Client: The target is a four helix bundle protein from Acidobacteriota.

Target sequence: MASSYDDLRAWKQAMDLALAIYRNTRGFPKEELYGLTAQLRRAAVSVPSNIAEGKGRSSDKDFVLFLHHARGSLLELQTQLAIPTDLHYLTMPQAAQLLEQAEILAKTLNALINALKNPMAA

Starting minibinder: MSPEEKEERAEEKEKEAKEFSRLIRQFAELRLNHIEDIAEYLRKDLGGSPEEVKAFVESKLRELERTLKIFRRFRDDFRNS

A model of the two together, with the target as the first chain:
Amino acid sequence: MASSYDDLRAWKQAMDLALAIYRNTRGFPKEELYGLTAQLRRAAVSVPSNIAEGKGRSSDKDFVLFLHHARGSLLELQTQLAIPTDLHYLTMPQAAQLLEQAEILAKTLNALINALKNPMAA
Amino acid sequence: MSPEEKEERAEEKEKEAKEFSRLIRQFAELRLNHIEDIAEYLRKDLGGSPEEVKAFVESKLRELERTLKIFRRFRDDFRNS
Repeated sequence: MASSYDDLRAWKQAMDLALAIYRNTRGFPKEELYGLTAQLRRAAVSVPSNIAEGKGRSSDKDFVLFLHHARGSLLELQTQLAIPTDLHYLTMPQAAQLLEQAEILAKTLNALINALKNPMAA
Repeated sequence: MSPEEKEERAEEKEKEAKEFSRLIRQFAELRLNHIEDIAEYLRKDLGGSPEEVKAFVESKLRELERTLKIFRRFRDDFRNS
């Protein structure tokens, strides 16, 4: 069964990732402020936003729907990280660290979704 | 649960709520810096009018305010859970 600590863990991981994305994109060329920088930051912010908004809803069904949106935004972010790496805006170690954070969060989100769909499962 | 275990859990929740607030503050600071960077780029590099710059800043600040409200509610719900 999902607990408030599971919700907290997911949100904290999402916030840490979003903050890391903001920090690691500060050095991008200013021409990307409307491009890659904005796209990465938007996707990253969407993850903790959907977790928090979904929790504020009245039912677990609604929460699961928002968690699916959060997972979709996370997949978008993971996919988009290849571009700044290929353009050398991010170093390989920076990209690897961000992708590792994203993978851990993806596992946390999947576990949370499964727990909400199967509350009797242990 | 013993009285000692209840007090320890309450202290842990308050510690986590303080960490929530720290993360929300850092988030707001980074978002505000981004809004400032966009406003400067629009004004100086893209020739945005004062009206265009104001509209973008106001729109982005409204988005930020909505997000911060949601995060603060999530924190408060956790604290009281």

Consultant: The structures and outcomes here are all computed predictions, untested by experiment.

Client: What does changing binder asparagine 33 to glutamate do?

Consultant: Predicted binding improves, and this mutant becomes the incumbent, the design to build on and compare against. Asn33, in the binder's first helix, has no stable partner. Glutamate is longer and negatively charged, and forms a salt bridge with target Arg26, which probably explains the gain.

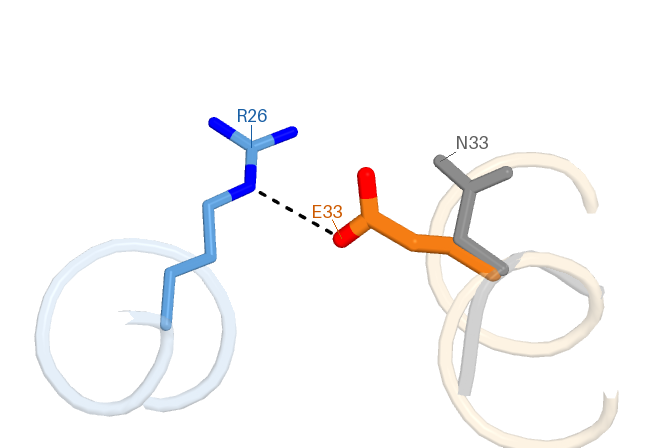
Asparagine 33 to glutamate beside target Arg26, with the old side chain gray, the new one orange and the target's residues blue. Throughout, dashed lines are the polar contacts of just the one model drawn; some don't hold up in repeat predictions, and the text doesn't count them.

Client: And isoleucine 38 to glutamine?

Consultant: Predicted affinity rises, so the substitution stays. Ile38 rests against target Leu33 and Tyr34. Gln38 still meets Tyr34, but adds hydrogen bonds to the backbone of Leu33 and, through its own backbone, to Tyr34. This greasy-looking patch seems to have polar groups worth satisfying. Binder His34 also gains a hydrogen bond to target Arg41, and binder Phe56 reaches target Tyr34.

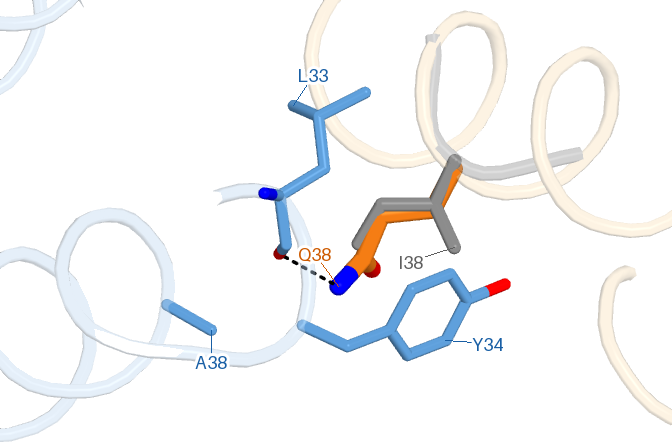
Isoleucine 38 to glutamine, with target Leu33, Tyr34 and Ala38.

Client: What about glutamate 19 to valine?

Consultant: Predicted binding is unchanged, and the incumbent stands. Glu19 only grazes target Lys12. Valine sits more snugly against it, without evident benefit, while binder Gln26 loses its hydrogen bond to target Arg23.

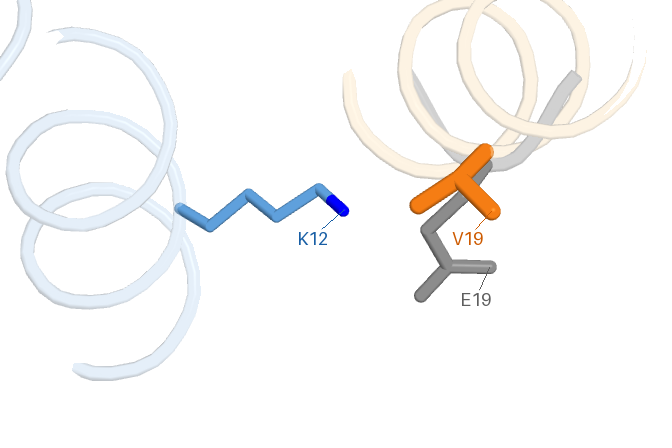
Glutamate 19 to valine, with target Lys12.

Client: Suppose we combine glutamine 26 to lysine, leucine 30 to serine and aspartate 45 to serine?

Consultant: By the model, this mutant is about as likely to bind, so it is set aside. Lys26 keeps touching target Leu19 but drops the hydrogen bond to Arg23. Where Leu30 spans target Leu19, Tyr22 and Arg23, little Ser30 reaches only Tyr22. Ser45 gives up a salt bridge with target Lys30. These lost interactions appear dispensable.

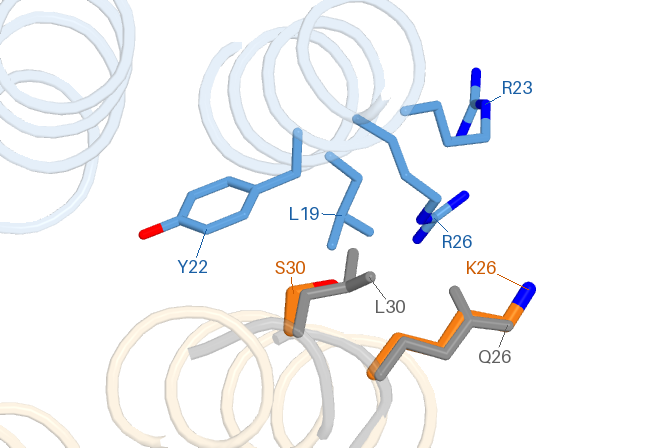
Leucine 30 to serine and glutamine 26 to lysine, with target Leu19, Tyr22, Arg23 and Arg26.

Client: How does leucine 30 to alanine fare alone?

Consultant: Predicted affinity holds level, and leucine stays. Alanine retains target Tyr22 but lets go of Leu19 and Arg23, while binder Arg31 picks up target Val45. Bulk seems optional at position 30.

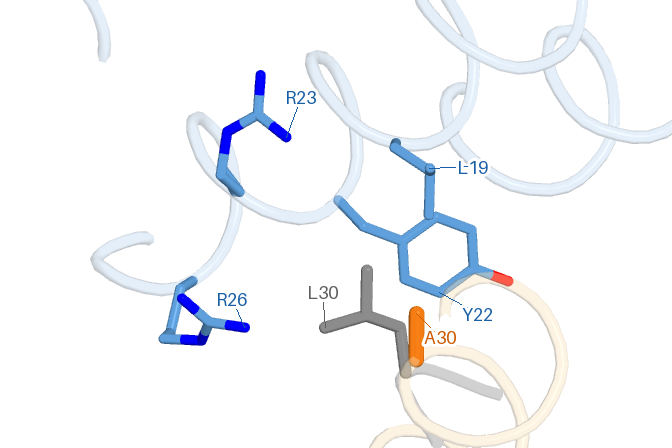
Leucine 30 to alanine, with target Leu19, Tyr22, Arg23 and Arg26.

Client: And leucine 30 to tyrosine, arginine 31 to valine and tyrosine 41 to serine?

Consultant: Predicted binding is much the same, so none is kept. The larger Tyr30 extends to target Arg26, but Val31 cannot make arginine's hydrogen bond to target Tyr22. Tyr41 lies across target Lys30, Glu31, Leu33 and Tyr34, whereas serine merely brushes the last two. Gains may offset losses, or each may matter little.

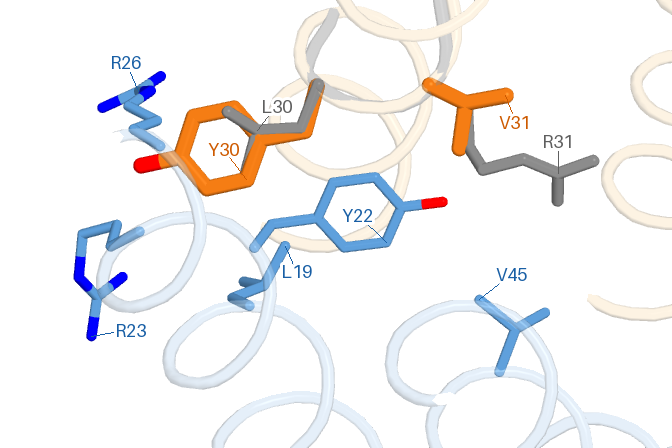
Leucine 30 to tyrosine and arginine 31 to valine, with target Leu19, Tyr22, Arg23, Arg26 and Val45.

Client: In the binder's second helix, what about arginine 73 to threonine?

Consultant: The model finds binding about equally likely, and arginine remains. Arg73 hardly reaches target Gly56 and threonine finds no lasting partner, so there is apparently little to lose.

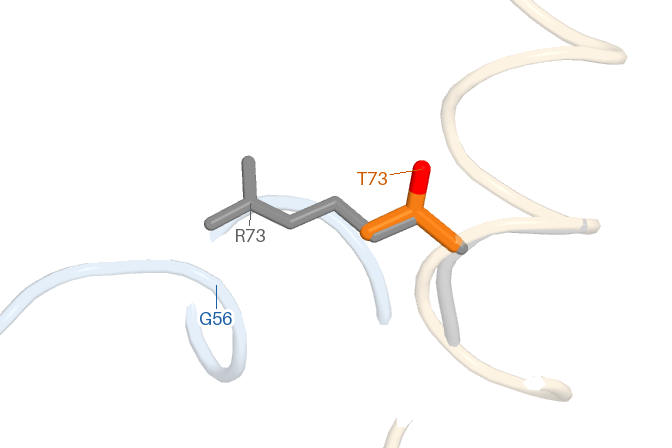
Arginine 73 to threonine, with target Gly56.

Client: What happens with aspartate 37 to methionine, phenylalanine 71 to methionine and phenylalanine 74 to leucine?

Consultant: The combination is predicted to weaken binding and is dropped. Met37 touches target Leu33 just as aspartate does. Both replacements for phenylalanine still meet target Trp11, but Met71 loses target Ser49 and Ala52, and Leu74 loses target Asp7. Broad, rigid rings probably cover this surface better, though no substitution can be blamed individually.

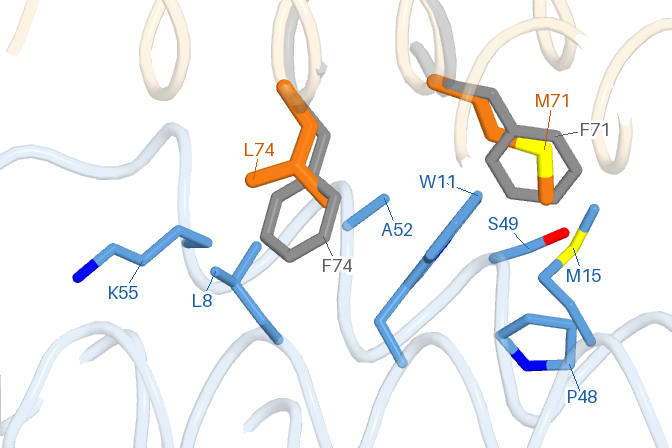
Phenylalanine 71 to methionine and phenylalanine 74 to leucine, with target residues including Trp11, Met15, Ser49 and Ala52.

Client: And histidine 34 to leucine?

Consultant: Predicted affinity falls, so histidine stays. Either side chain fits against target Tyr22 and Arg41, but leucine has no ring nitrogen to hydrogen-bond with Arg41, a plausible cause. Binder Arg31 also loses its hydrogen bond to target Tyr22, and binder Leu46 parts from target Tyr34.

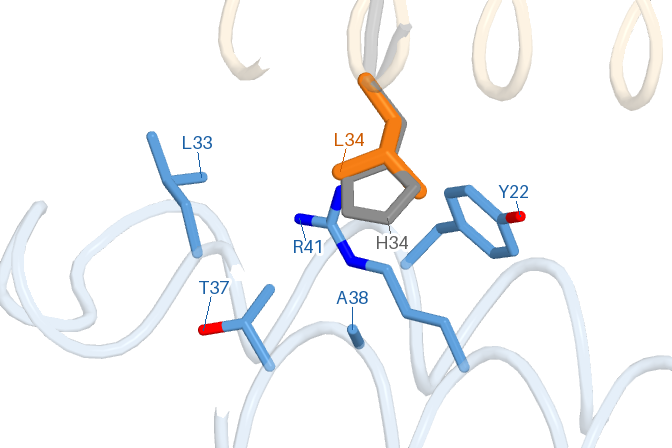
Histidine 34 to leucine, with target Tyr22, Leu33, Thr37, Ala38 and Arg41.

Client: How about phenylalanine 20 to methionine, isoleucine 24 to methionine and isoleucine 70 to lysine?

Consultant: This mutant is more likely to bind, by the model, and becomes the incumbent. The methionines preserve existing contacts, Met20 with target Leu8 and Trp11, and Met24 with Trp11. Ile70 simply leans on target Ala52 and Glu53, while Lys70 forms a salt bridge with Glu53 and a hydrogen bond with target Ser49. Nearby, binder Arg73, Phe74 and Phe78 gain contact with target Gly56, Ile51 and Ser4, respectively. Charge pairing is an attractive explanation, but the lysine's effect is not isolated.

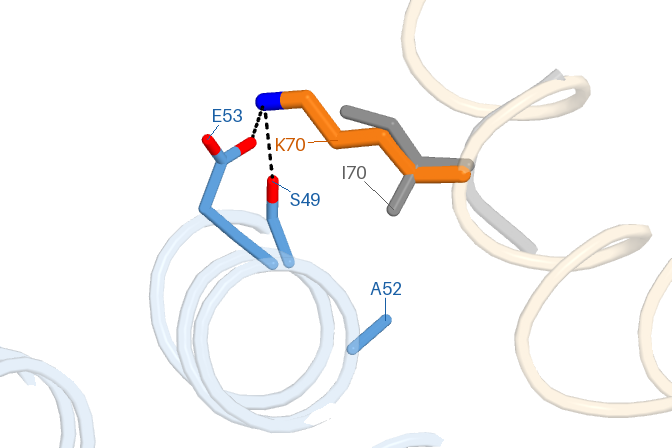
Isoleucine 70 to lysine, with target Ser49, Ala52 and Glu53.

Client: From there, methionine 20 to valine?

Consultant: Predicted binding is unchanged, and methionine is retained. The shorter valine keeps target Trp11 but no longer reaches Leu8, suggesting that this reach is expendable.

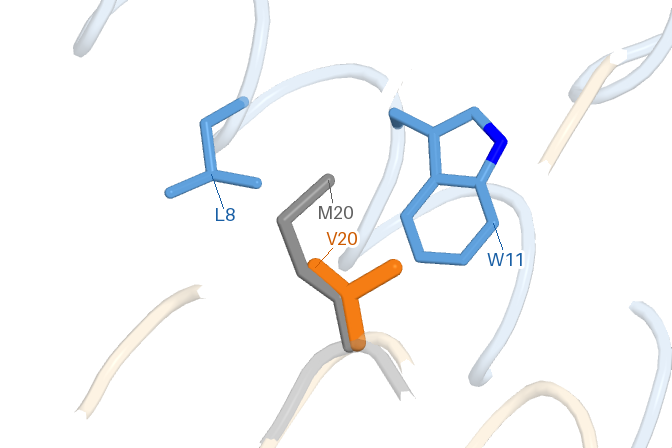
Methionine 20 to valine, with target Leu8 and Trp11.

Client: What does glutamine 26 to lysine do by itself?

Consultant: It leaves predicted affinity where it is and is not adopted. Both side chains lie against target Leu19, and the added charge finds no partner.

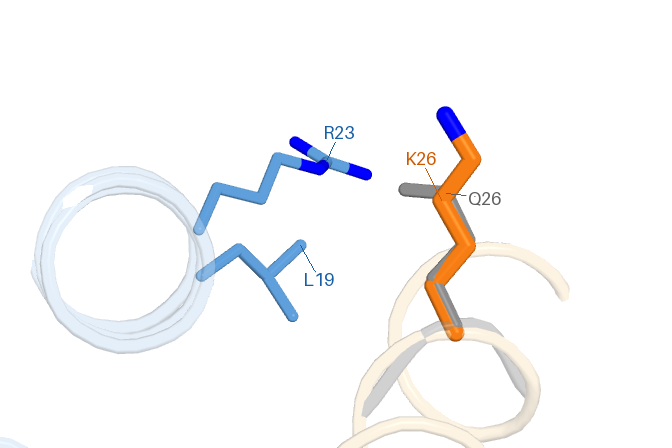
Glutamine 26 to lysine, with target Leu19 and Arg23.

Client: And tyrosine 41 to threonine, arginine 73 to asparagine and phenylalanine 74 to glutamate?

Consultant: Predicted binding is reduced, so the incumbent holds. Thr41 keeps only target Tyr34, and Asn73 loses the hydrogen bond to the backbone of target Gly56. Phe74 covers target Asp7, Leu8, Trp11, Ile51, Ala52 and Lys55, while glutamate meets just Trp11 and Lys55. Since other substitutions at 41 and 73 are tolerated, a charge on this largely hydrophobic patch is the leading suspect, though unproven.

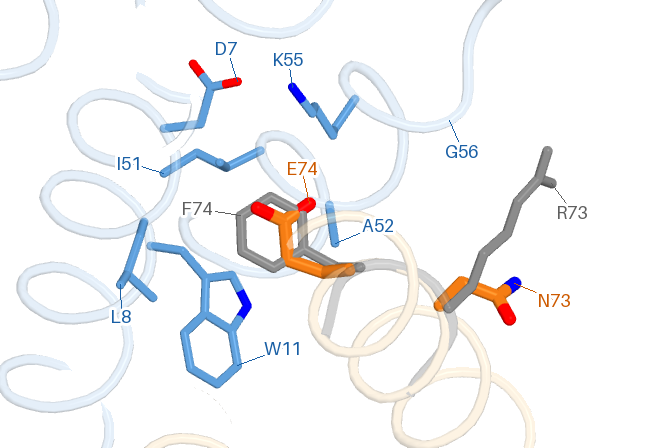
Phenylalanine 74 to glutamate and arginine 73 to asparagine, with target residues including Trp11, Ile51, Lys55 and Gly56.

Client: What about phenylalanine 27 to leucine?

Consultant: There is no clear shift in predicted binding, and phenylalanine stays. Leucine maintains the contacts with target Met15 and Val45 and adds Leu19 and Tyr22, so a nonaromatic hydrophobic residue seems to serve equally well.

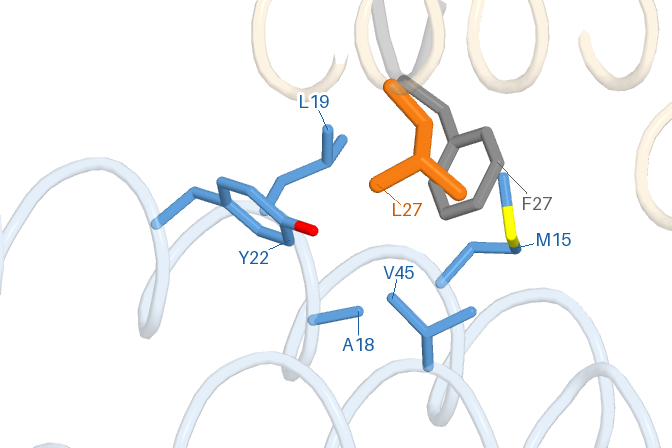
Phenylalanine 27 to leucine, with target Met15, Ala18, Leu19, Tyr22 and Val45.

Client: And leucine 30 to tyrosine, phenylalanine 71 to tryptophan and phenylalanine 78 to valine?

Consultant: This mutant is far less likely to bind, by the model, and is discarded. It cannot be placed reliably on the target, so there are no new contacts to interpret. In the incumbent, Phe71 nestles among target Trp11, Met15, Pro48, Ser49 and Ala52, where tryptophan may be too large. Valine may also uncover target Ser4 and Leu8, which Phe78 touches. Tyr30 is less suspect, being tolerated in another combination.

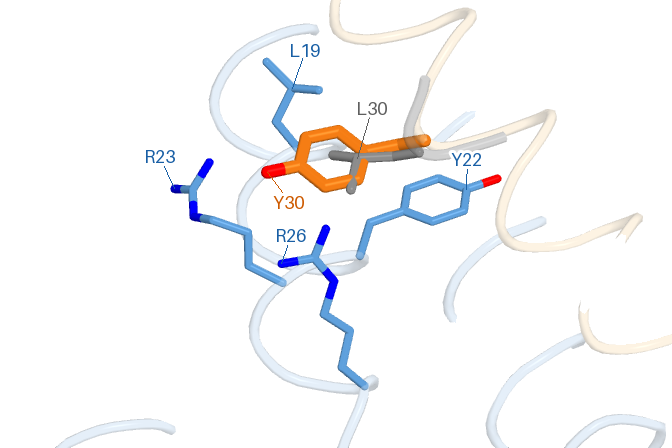
Leucine 30 to tyrosine, with target Leu19, Tyr22, Arg23 and Arg26.

Client: What of arginine 31 to glutamate, phenylalanine 74 to tyrosine and phenylalanine 78 to tyrosine?

Consultant: Predicted affinity is about the same, leaving the incumbent in place. Glu31, like arginine, hydrogen-bonds to target Tyr22. Tyr74 keeps a ring against target Trp11, Ala52 and Lys55 while hydrogen-bonding to Asp7 and the backbone of Asp7 and Leu8. Tyr78 holds target Leu8 but loses Ser4, and binder Arg73 leaves target Gly56. Preserving the rings may be what makes this exchange acceptable.

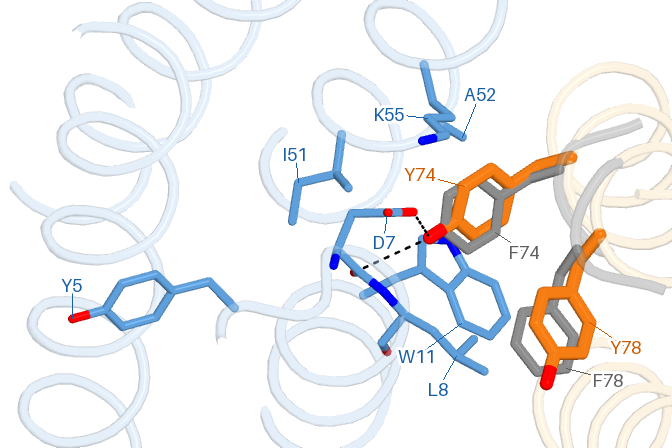
Phenylalanine 74 to tyrosine and phenylalanine 78 to tyrosine, with target residues including Asp7, Leu8, Trp11 and Lys55.

Client: How does leucine 30 to alanine do on this incumbent?

Consultant: Predicted binding is again unchanged, and leucine remains. As before, alanine touches only target Tyr22 while binder Arg31 gains target Val45, perhaps compensating.

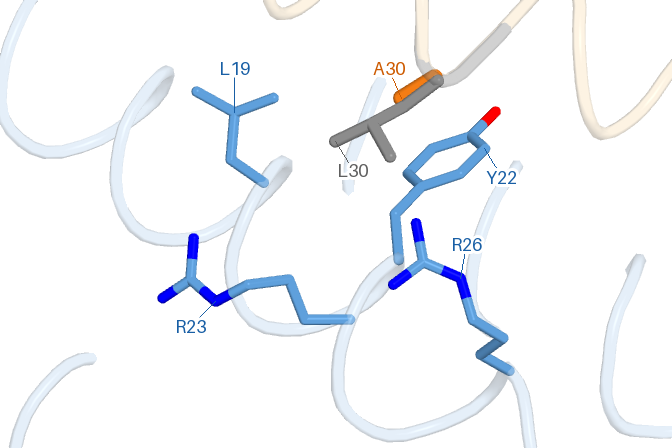
Leucine 30 to alanine, with target Leu19, Tyr22, Arg23 and Arg26.

Client: And phenylalanine 27 to arginine?

Consultant: That is predicted to weaken binding, so it is rejected. Arginine touches the same target residues, Met15 and Val45. Binder Arg31 loses its hydrogen bond to target Tyr22, but that also happens harmlessly with Leu27, so contacts alone do not explain the result. The likely cost is burying a charge against hydrophobic side chains.

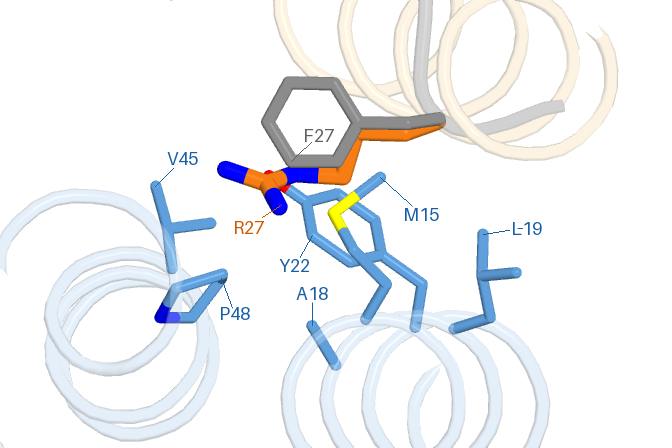
Phenylalanine 27 to arginine, with target Met15, Ala18, Leu19, Tyr22, Val45 and Pro48.

Client: What does glutamate 19 to valine do in this background?

Consultant: Predicted affinity stays level, and glutamate is kept. Both side chains only skim target Lys12, as expected of a peripheral position.

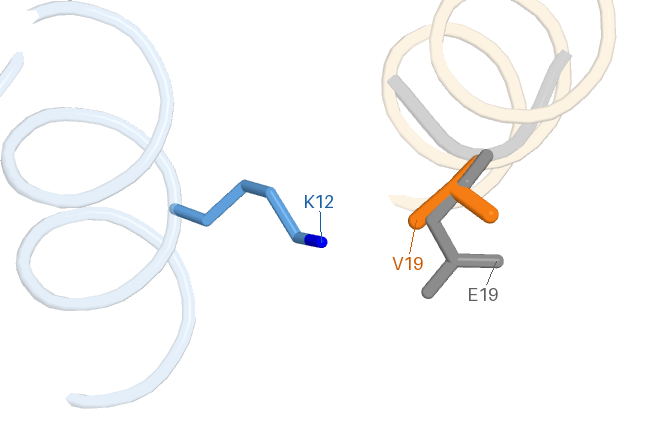
Glutamate 19 to valine, with target Lys12.

Client: Which design comes out best overall?

Consultant: The incumbent carrying Met20, Met24, Glu33, Gln38 and Lys70. By the model, it is far more likely to bind than the starting design, and its predicted interface is a confident one.

Its sequence: MSPEEKEERAEEKEKEAKEMSRLMRQFAELRLEHIEDQAEYLRKDLGGSPEEVKAFVESKLRELERTLKKFRRFRDDFRNS

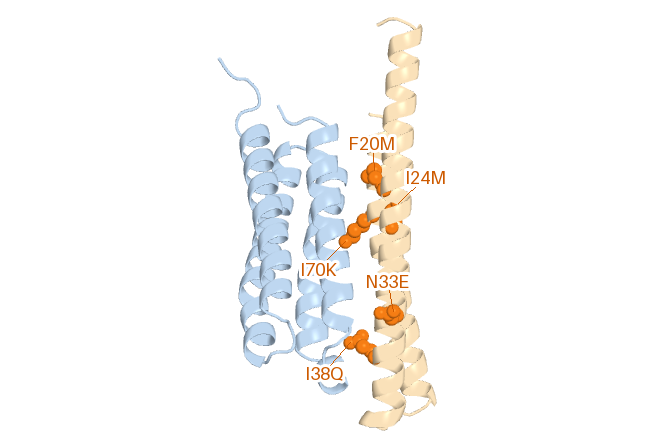
The whole final complex, with the target pale blue, the binder pale orange and side chains that differ from the start as orange spheres.

Client: So what does this target want from a binder?

Consultant: The predictions favor hydrophobic cover over target Leu8, Trp11, Met15, Val45 and Ala52. Binder Met20, Leu23 and Met24 contribute, along with phenylalanine or leucine at 27. The evidence from combined substitutions points to phenylalanine at 71 and aromatic rings at 74 and 78.

Around that core, they favor matched polar groups: binder Glu33 for target Arg26, His34 for target Arg41, Gln38 for target Leu33 and Tyr34, and probably Lys70 for target Glu53 and Ser49. Binder positions 19, 26, 30 and 31 look permissive.

They argue against arginine at 27 and leucine at 34 and, less certainly, against resizing Phe71, putting a charge at 74 or shrinking Phe78.